# Side-chain swaps in an antibody Fv against coenzyme PQQ synthesis protein D

The target was coenzyme PQQ synthesis protein D from the Terrabacteria group.

Target sequence: MKIKIKEGFLLRKVAGDHVVVPVGEAGKVFHGMIRLNDTGAFLWEQCRKETTKEQVLQAMAEKYEVDESVAADDLDRFLQQLRNAEILEETNE

Starting VH and VL, each numbered sequentially: VH: EVQLVQSGAEVKKPGASVKVSCKASGYTFTDYYIHWVRQAPGQGLEWIGGIMPFLEMIYYRRKFQGRVTMTADTSTSTVYMELSSLRSEDTAVYYCARGLPSASGTNPPMDYWGQGTLVTVSS VL: DVQVTQSPSSLSASVGDRVTITCRSSQSALRSNGKNYLSWYLHKPGKAPQLLIYDASTRASGVPDRFSGSGSGTDFTLTISSLQPEDFATYYCLQTVYFPPTFGQGTKVEIK

The predicted pose of the binder on its target:
């Protein structure tokens, strides 16, 4: 399973905050903003380009001191939020 | 039993900030969005934004850019909404509401609501 | 933002009447998963809003069966089959297909 955030959702750091700004076609259908904490911003960057859940878990393990099962649960919950907002692309291979 | 209990009424001057709390109980706090909706006198309901306490993922309307923040304190199961640079048109009753289990920031059917917090902005 | 228009803006009715309220969304509330992301709320003065209907036609837990929702796409209806004294309120529909979620302007139901 390959995953990627849809085009047009740009992560910016503004006054110390991580803010996702929809631009282009995304900005026409999403008239709002998303704010993320540091962990959310990290996960967002891992999903900006096409990746897999396994690669993101590896990146989490390298950055954080966290139990593998907790990291997997956290990632699943994060990905589910992106699915619910319809900003996650998923491709089976 | 699911309950959302909000902080009390506030009177503010233009240009000030207000912080409203919403304490949740009776469910797993980090599994559900908390949304904020307001009603100005004589007006309808207006959705402001929402927060998923897990990772503090926040969605909000563009009209509130730069003026609204939300935080979650998982140790007390409490969400806070802060609205800054207050104007007289921000006078309203502010409600917090829980999203249904499948809801997200972009699909928020809201099943349990707080009692409301009157915020009055006047000179 | 998606415009949501309710009709009528207000009405008066007697206990026992059938009441219908319509909601029109400027964009379709139907998603490819077959669900209409349209919900209905009841709001009484001095009280918090109460969810009545979600997904256009699903009654929320604890809501009396005299309340029903119907419609798909852009046109939706809330029906109260036999109006009760406690149904005096303002009713709102909410679309949640396009961000931001937007409420209709409300329909005030007054009991004679």
């Amino acid at each position: 399973m390959k995953i990627k955030i849809k085009e047009g959702f740009l992560l910016r750091k503004v006054a110390g905050d991580h803010v996702v700004v929809p631009v282009g076609e995304a900005g026409k259908v999403f008239h709002g903003m998303i704010r993320l904490n540091d962990t959310g911003a990290f996960l967002w960057e891992q999903c900006r380009k096409e990746t897999t859940k396994e690669q993101v878990l590896q990146a989490m393990a390298e950055k954080y001191e966290v139990d593998e099962s907790v990291a997997a649960d956290d990632l699943d919950r994060f990905l589910q939020q992106l699915r619910n907002a319809e900003i996650l692309e998923e491709t089976n291979e | 039993e699911v309950q959302l209990v909000q902080s009390g009424a506030e009177v503010k001057k233009p240009g000030a900030s207000v912080k409203v709390s919403c304490k949740a109980s009776g469910y797993t706090f980090t599994d559900y969005y908390i949304h904020w909706v307001r009603q100005a006198p004589g007006q309808g309901l207006e959705w402001i934004g929402g927060i998923m306490p897990f990772l503090e993922m926040i969605y909000y309307r563009r009209k509130f850019q730069g003026r609204v923040t939300m935080t979650a304190d998982t140790s007390t199961s409490t969400v806070y909404m802060e609205l800054s640079s207050l104007r007289s048109e921000d006078t309203a009753v502010y409600y917090c509401a829980r999203g249904l289990p499948s809801a997200s920031g972009t699909n928020p059917p809201m099943d349990y609501w707080g009692q409301g917090t009157l915020v009055t902005v006047s000179s | 933002d998606v415009q949501v228009t309710q009709s009528p803006s207000s009405l008066s009715a007697s206990v026992g009447d059938r009441v219908t309220i319509t909601c029109r969304s400027s964009q379709s509330a139907l998603r490819s998963n077959g669900k209409n992301y349209l919900s209905w709320y009841l709001h009484k003065p001095g009280k918090a809003p109460q969810l009545l209907i979600y997904d256009a036609s699903t009654r929320a837990s604890g809501v009396p069966d005299r309340f029903s929702g119907s419609g798909s796409g852009t046109d939706f209806t809330l029906t109260i089959s036999s109006l009760q004294p406690e149904d005096f309120a303002t009713y709102y529909c909410l679309q949640t297909v396009y961000f931001p979620p937007t409420f209709g302007q409300g329909t005030k139901v007054e009991i004679k």

All structures and effects described here were computed, and none was measured.

## CDR-H2 and CDR-H1

The first candidate, VH I58M, behaved in prediction as a compromised binder. Like isoleucine, methionine at this CDR-H2 position lay against target Arg35 and paired with its backbone, but VL Asp1 and Phe99 lost backbone hydrogen bonds to target His31. The branched isoleucine may have held the paired strand in a better shape.

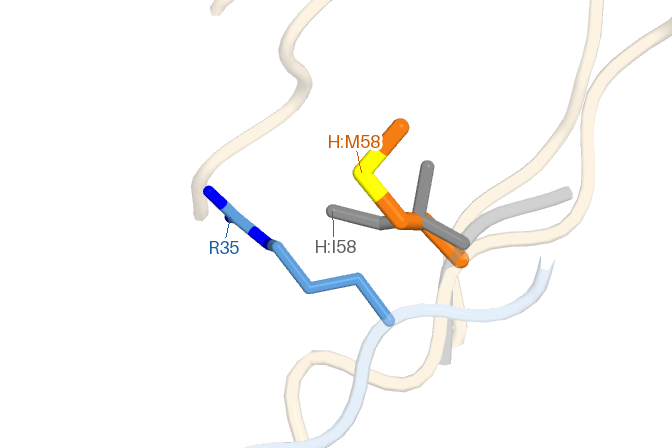
VH I58M beside target Arg35, with the old side chain gray, the new one orange and the target blue. Here and below, any dashes link polar atoms that lie close in one sampled model; a bond that most other predictions lack is treated as absent in the text.

For VH Y33R, the predicted binding outlook was strongly negative. The CDR-H1 tyrosine had rested on target Gln81 and hydrogen-bonded to it, whereas arginine only grazed Gln81 and Asn84. A flexible, charged chain apparently could not replace the ring and its hydroxyl.

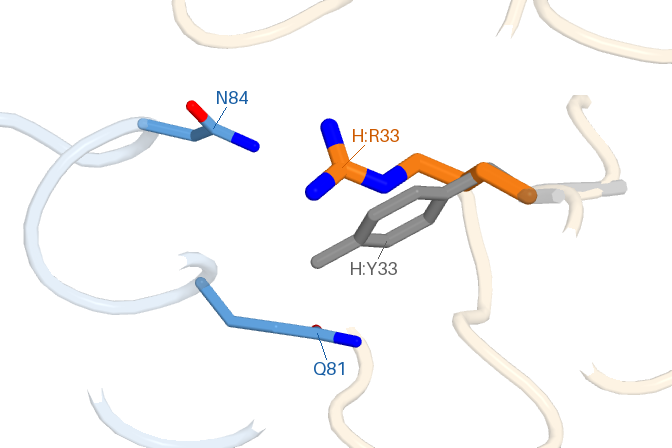
VH Y33R with target Gln81 and Asn84.

## CDR-L3 near target His31 and Glu86

VL P100S seemed to help modelled binding and became the running best. Proline had leaned on target His31, while serine hydrogen-bonded to that residue's backbone, which proline cannot do as a donor. VL Val2 gained contact with target His31, and VL Tyr98 with target Val29 and Phe30. These gains presumably outweighed the contacts lost by VL Asp1 and Phe99.

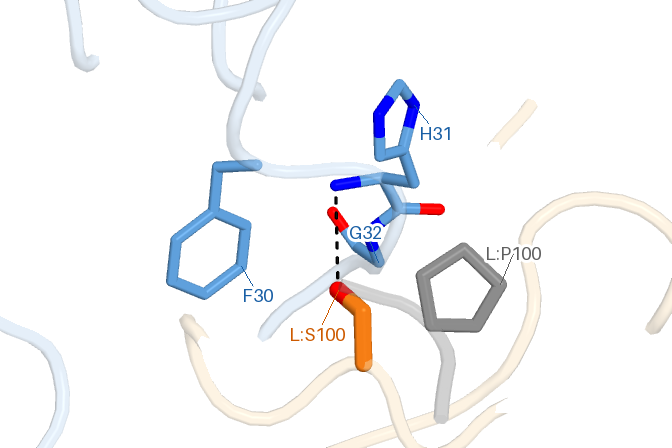
VL P100S with target Phe30, His31 and Gly32.

For this binder, VL V97R was predicted to hinder binding. Valine had made no lasting contact, and arginine formed a salt bridge with target Glu86. However, VL Tyr98 left target Phe30 and Glu86, and VL Val2 left target His31. The new charge pair may not have repaid the disturbed packing.

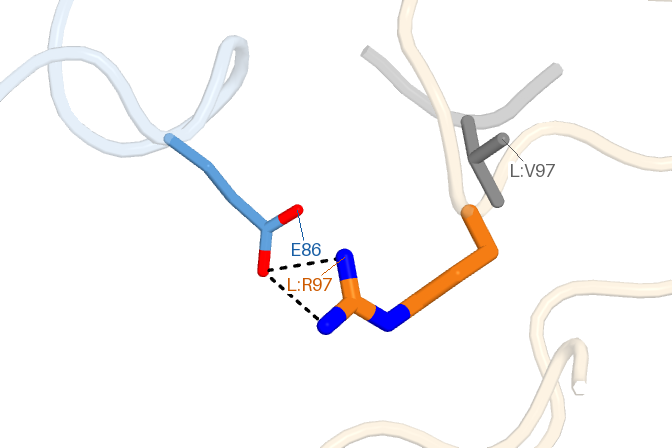
VL V97R with target Glu86.

## VH loops along the target helix at Gln81

With VH T106P, the candidate ranked above the running best in predicted binding and replaced it. Threonine in CDR-H3 had not engaged the target steadily, but proline settled against target Asn84 and Ala85, and VL Phe99 gained target Phe9, Pro22 and Phe30. VH Tyr33 lost its hold on target Gln81, and VL Ser100 its hydrogen bond. The rigid ring plausibly shaped the loop to meet the helix.

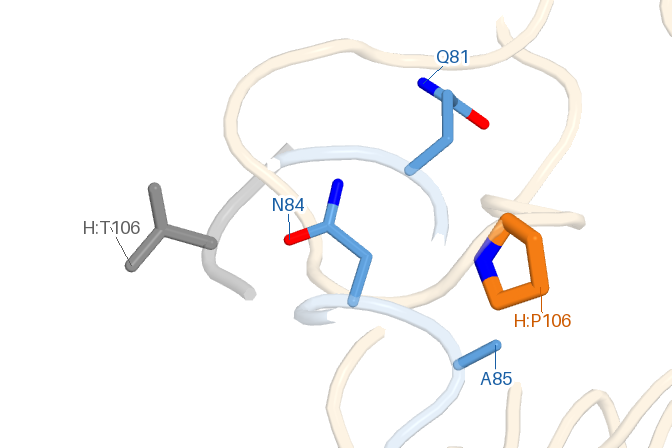
VH T106P with target Gln81, Asn84 and Ala85, the old binder superimposed on the new pose.

The same position was then changed by VH P106I, and predicted binding was impaired. Isoleucine gave up the packing on target Asn84 and Ala85, although hydrogen bonds appeared elsewhere. Neither threonine nor isoleucine held this patch, suggesting that proline's geometry mattered more than hydrophobicity.

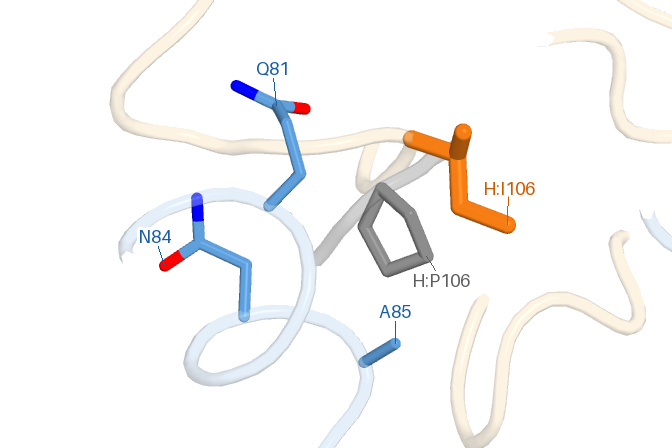
VH P106I with target Gln81, Asn84 and Ala85.

Candidate VH M52S was modelled as a weaker binder than the running best. In CDR-H2, methionine's packing against target Gln81 gave way to a serine hydrogen bond with the same residue. That bond probably did not compensate for the smaller buried surface.

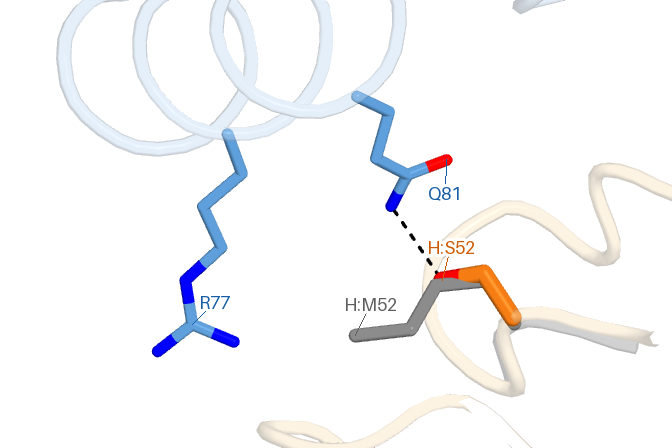
VH M52S with target Arg77 and Gln81.

The computed outlook for VH G105R was negative. Glycine and arginine alike only brushed target Asn84, but neighbouring VH Pro106 lost contact with target Ala85. Although VH Tyr33 and VL Ser100 regained hydrogen bonds, CDR-H3 may have needed glycine's backbone freedom to seat the proline.

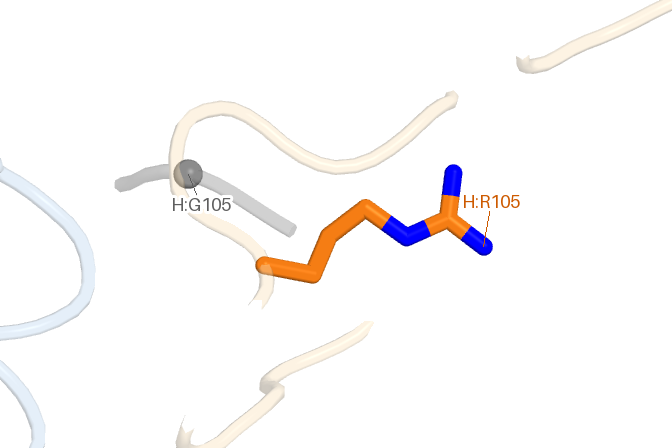
VH G105R, the old binder superimposed on the new pose, with no target residue near enough to draw.

## The target loop at Phe30 and the adjoining strand

VL Y98I appeared to hurt predicted binding severely. The CDR-L3 tyrosine had covered target Val29 and Phe30, whereas isoleucine met target Ala85 instead. Adjacent VL Phe99 also lost target Phe9, Pro22 and Gly32, so the damage seemed to spread along the loop.

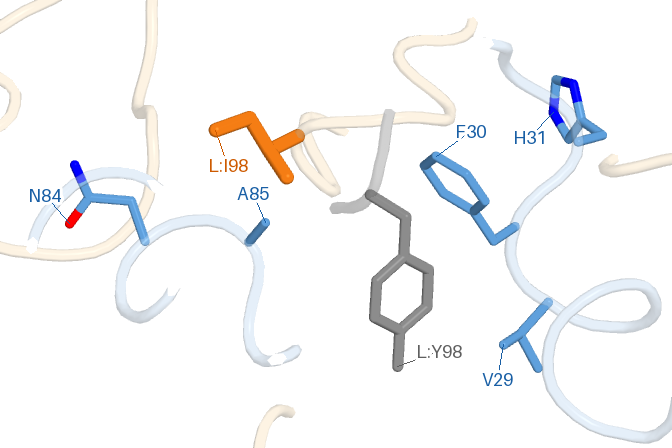
VL Y98I with target Val29, Phe30 and Ala85.

VH I58R hindered computed binding. Arginine kept the backbone pairing and packing with target Arg35 and added a salt bridge to target Asp17. However, VH Tyr60 lost its backbone bond and packing with target Met33, and VH Met57 lost target Ile34. As with methionine earlier, removing a strand-favoring, β-branched residue may have unsettled the surrounding contacts.

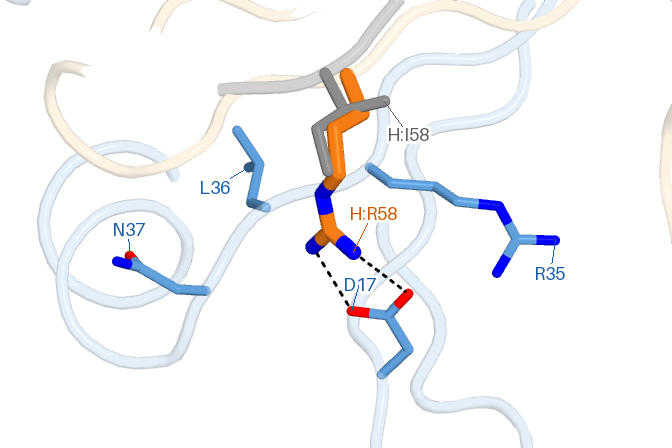
VH I58R with target Asp17 and Arg35.

## VH contacts around target Arg77 and Phe78

With VH D31P, predicted binding fell far below that of the running best. The CDR-H1 aspartate had formed a salt bridge with target Arg77, and proline made no persistent contact. Loss of the charge pair was the likely cause, though proline may also have strained the loop.

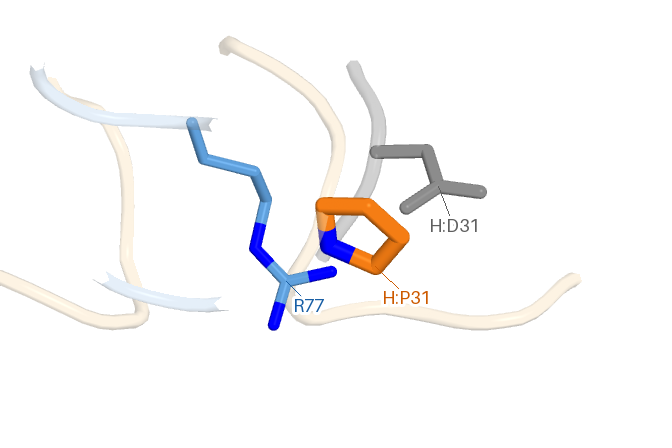
VH D31P with target Arg77.

The swap VH L55N brought a large predicted enhancement and was carried forward. Leucine in CDR-H2 had nestled against target Thr39 and Phe78. Asparagine traded that packing for a hydrogen bond to target Gln81 and kept the backbone bond to target Asn37, while framework VH Val68 gained a backbone bond to target Arg35. The small amide may have supplied a polar partner that Gln81 had lacked since losing VH Tyr33.

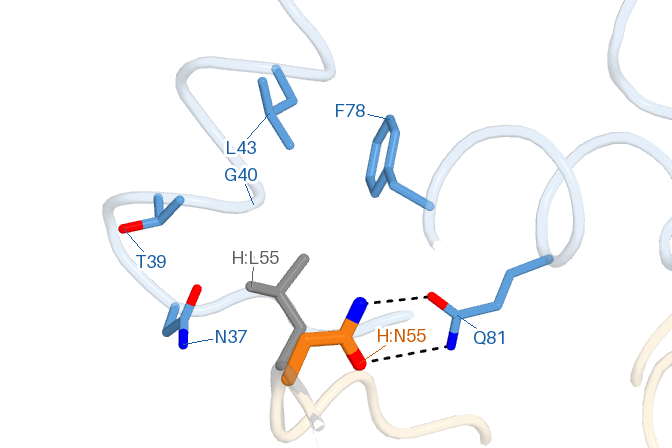
VH L55N with target Asn37, Thr39, Phe78 and Gln81.

Candidate VH M57F was predicted to bind about as well as the running best. Phenylalanine retained methionine's contacts with target Ile34, Leu36, Phe78 and Gln81 and also reached Leu82. VH Thr30, VH Tyr59 and VL Phe99 each lost contact elsewhere, perhaps offsetting the gain. This largely nonpolar patch seemed to accept either side chain, and methionine stayed.

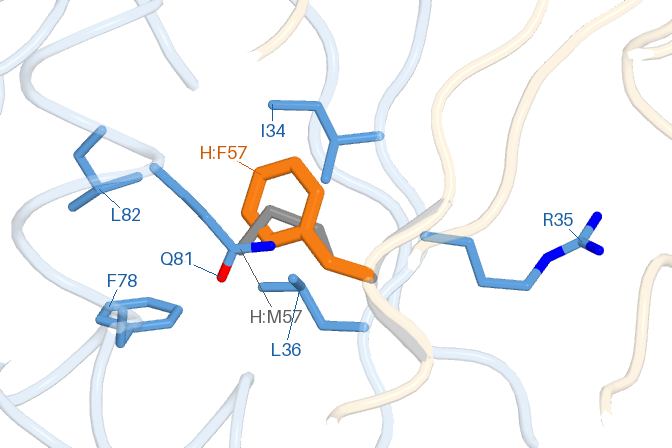
VH M57F with target Ile34, Leu36, Phe78, Gln81 and Leu82.

## The aromatic pair of CDR-L3

For VL Y98N, the predicted outlook was neutral, and tyrosine was retained. Contact shifted from target Val29 and Phe30 to Phe30 and His31. Unlike isoleucine, tested in an earlier running best, asparagine stayed on Phe30 and preserved most of VL Phe99's packing, which may have mattered more than an aromatic ring.

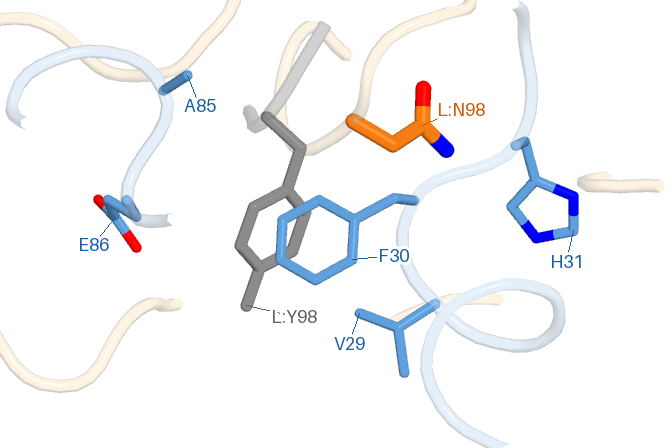
VL Y98N with target Val29, Phe30 and His31.

VL F99I seemed not to matter for modelled binding and was not adopted. Isoleucine kept target Phe30, Gly32 and Ile34 but no longer reached Phe9, Pro22, Met33 or Ile87. New hydrogen bonds, from VH Tyr33 to target Gln81 and from the VL Ser32 backbone to target Glu86, may have compensated.

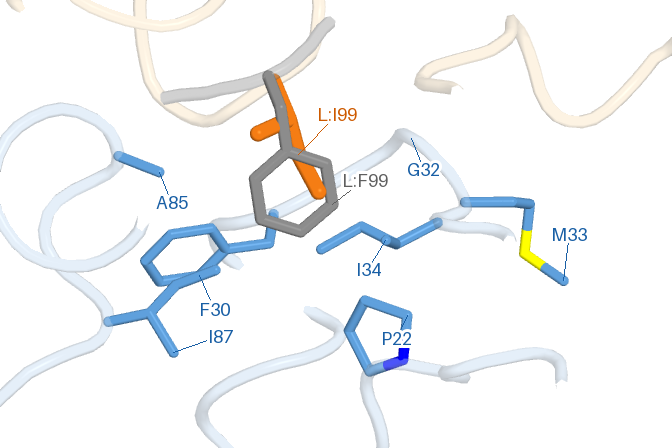
VL F99I with target Pro22, Phe30, Gly32, Met33, Ile34 and Ile87.

## The whole interface

The best design combined VH L55N/T106P with VL P100S. It ranked far above the start in predicted binding, and its interface was modelled with confidence.

Final sequence: VH: EVQLVQSGAEVKKPGASVKVSCKASGYTFTDYYIHWVRQAPGQGLEWIGGIMPFNEMIYYRRKFQGRVTMTADTSTSTVYMELSSLRSEDTAVYYCARGLPSASGPNPPMDYWGQGTLVTVSS VL: DVQVTQSPSSLSASVGDRVTITCRSSQSALRSNGKNYLSWYLHKPGKAPQLLIYDASTRASGVPDRFSGSGSGTDFTLTISSLQPEDFATYYCLQTVYFSPTFGQGTKVEIK

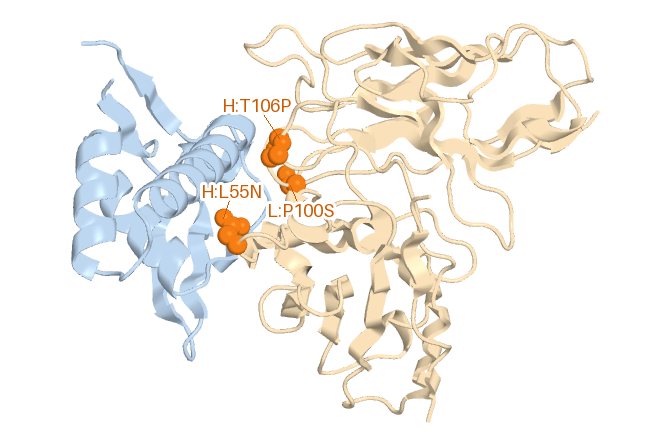
The final complex, with the target pale blue, the binder pale orange and the side chains that differ from the start as orange spheres.

Along the target helix, the predictions favored an acidic VH Asp31 opposite Arg77, a small amide at VH 55 for Gln81, and proline at VH 106 against Asn84 and Ala85, preceded by glycine. Along the target strand, they favored backbone pairing through VH Ile58 and Tyr60, with methionine or phenylalanine at VH 57. At the target's Phe30 loop, they favored serine at VL 100 and accepted tyrosine or asparagine at VL 98 and phenylalanine or isoleucine at VL 99.

They disfavored serine at VH 52, proline at VH 31, methionine at VH 58, isoleucine at VH 106 or VL 98, and every arginine introduced, including those that gained a salt bridge while neighbouring packing was lost.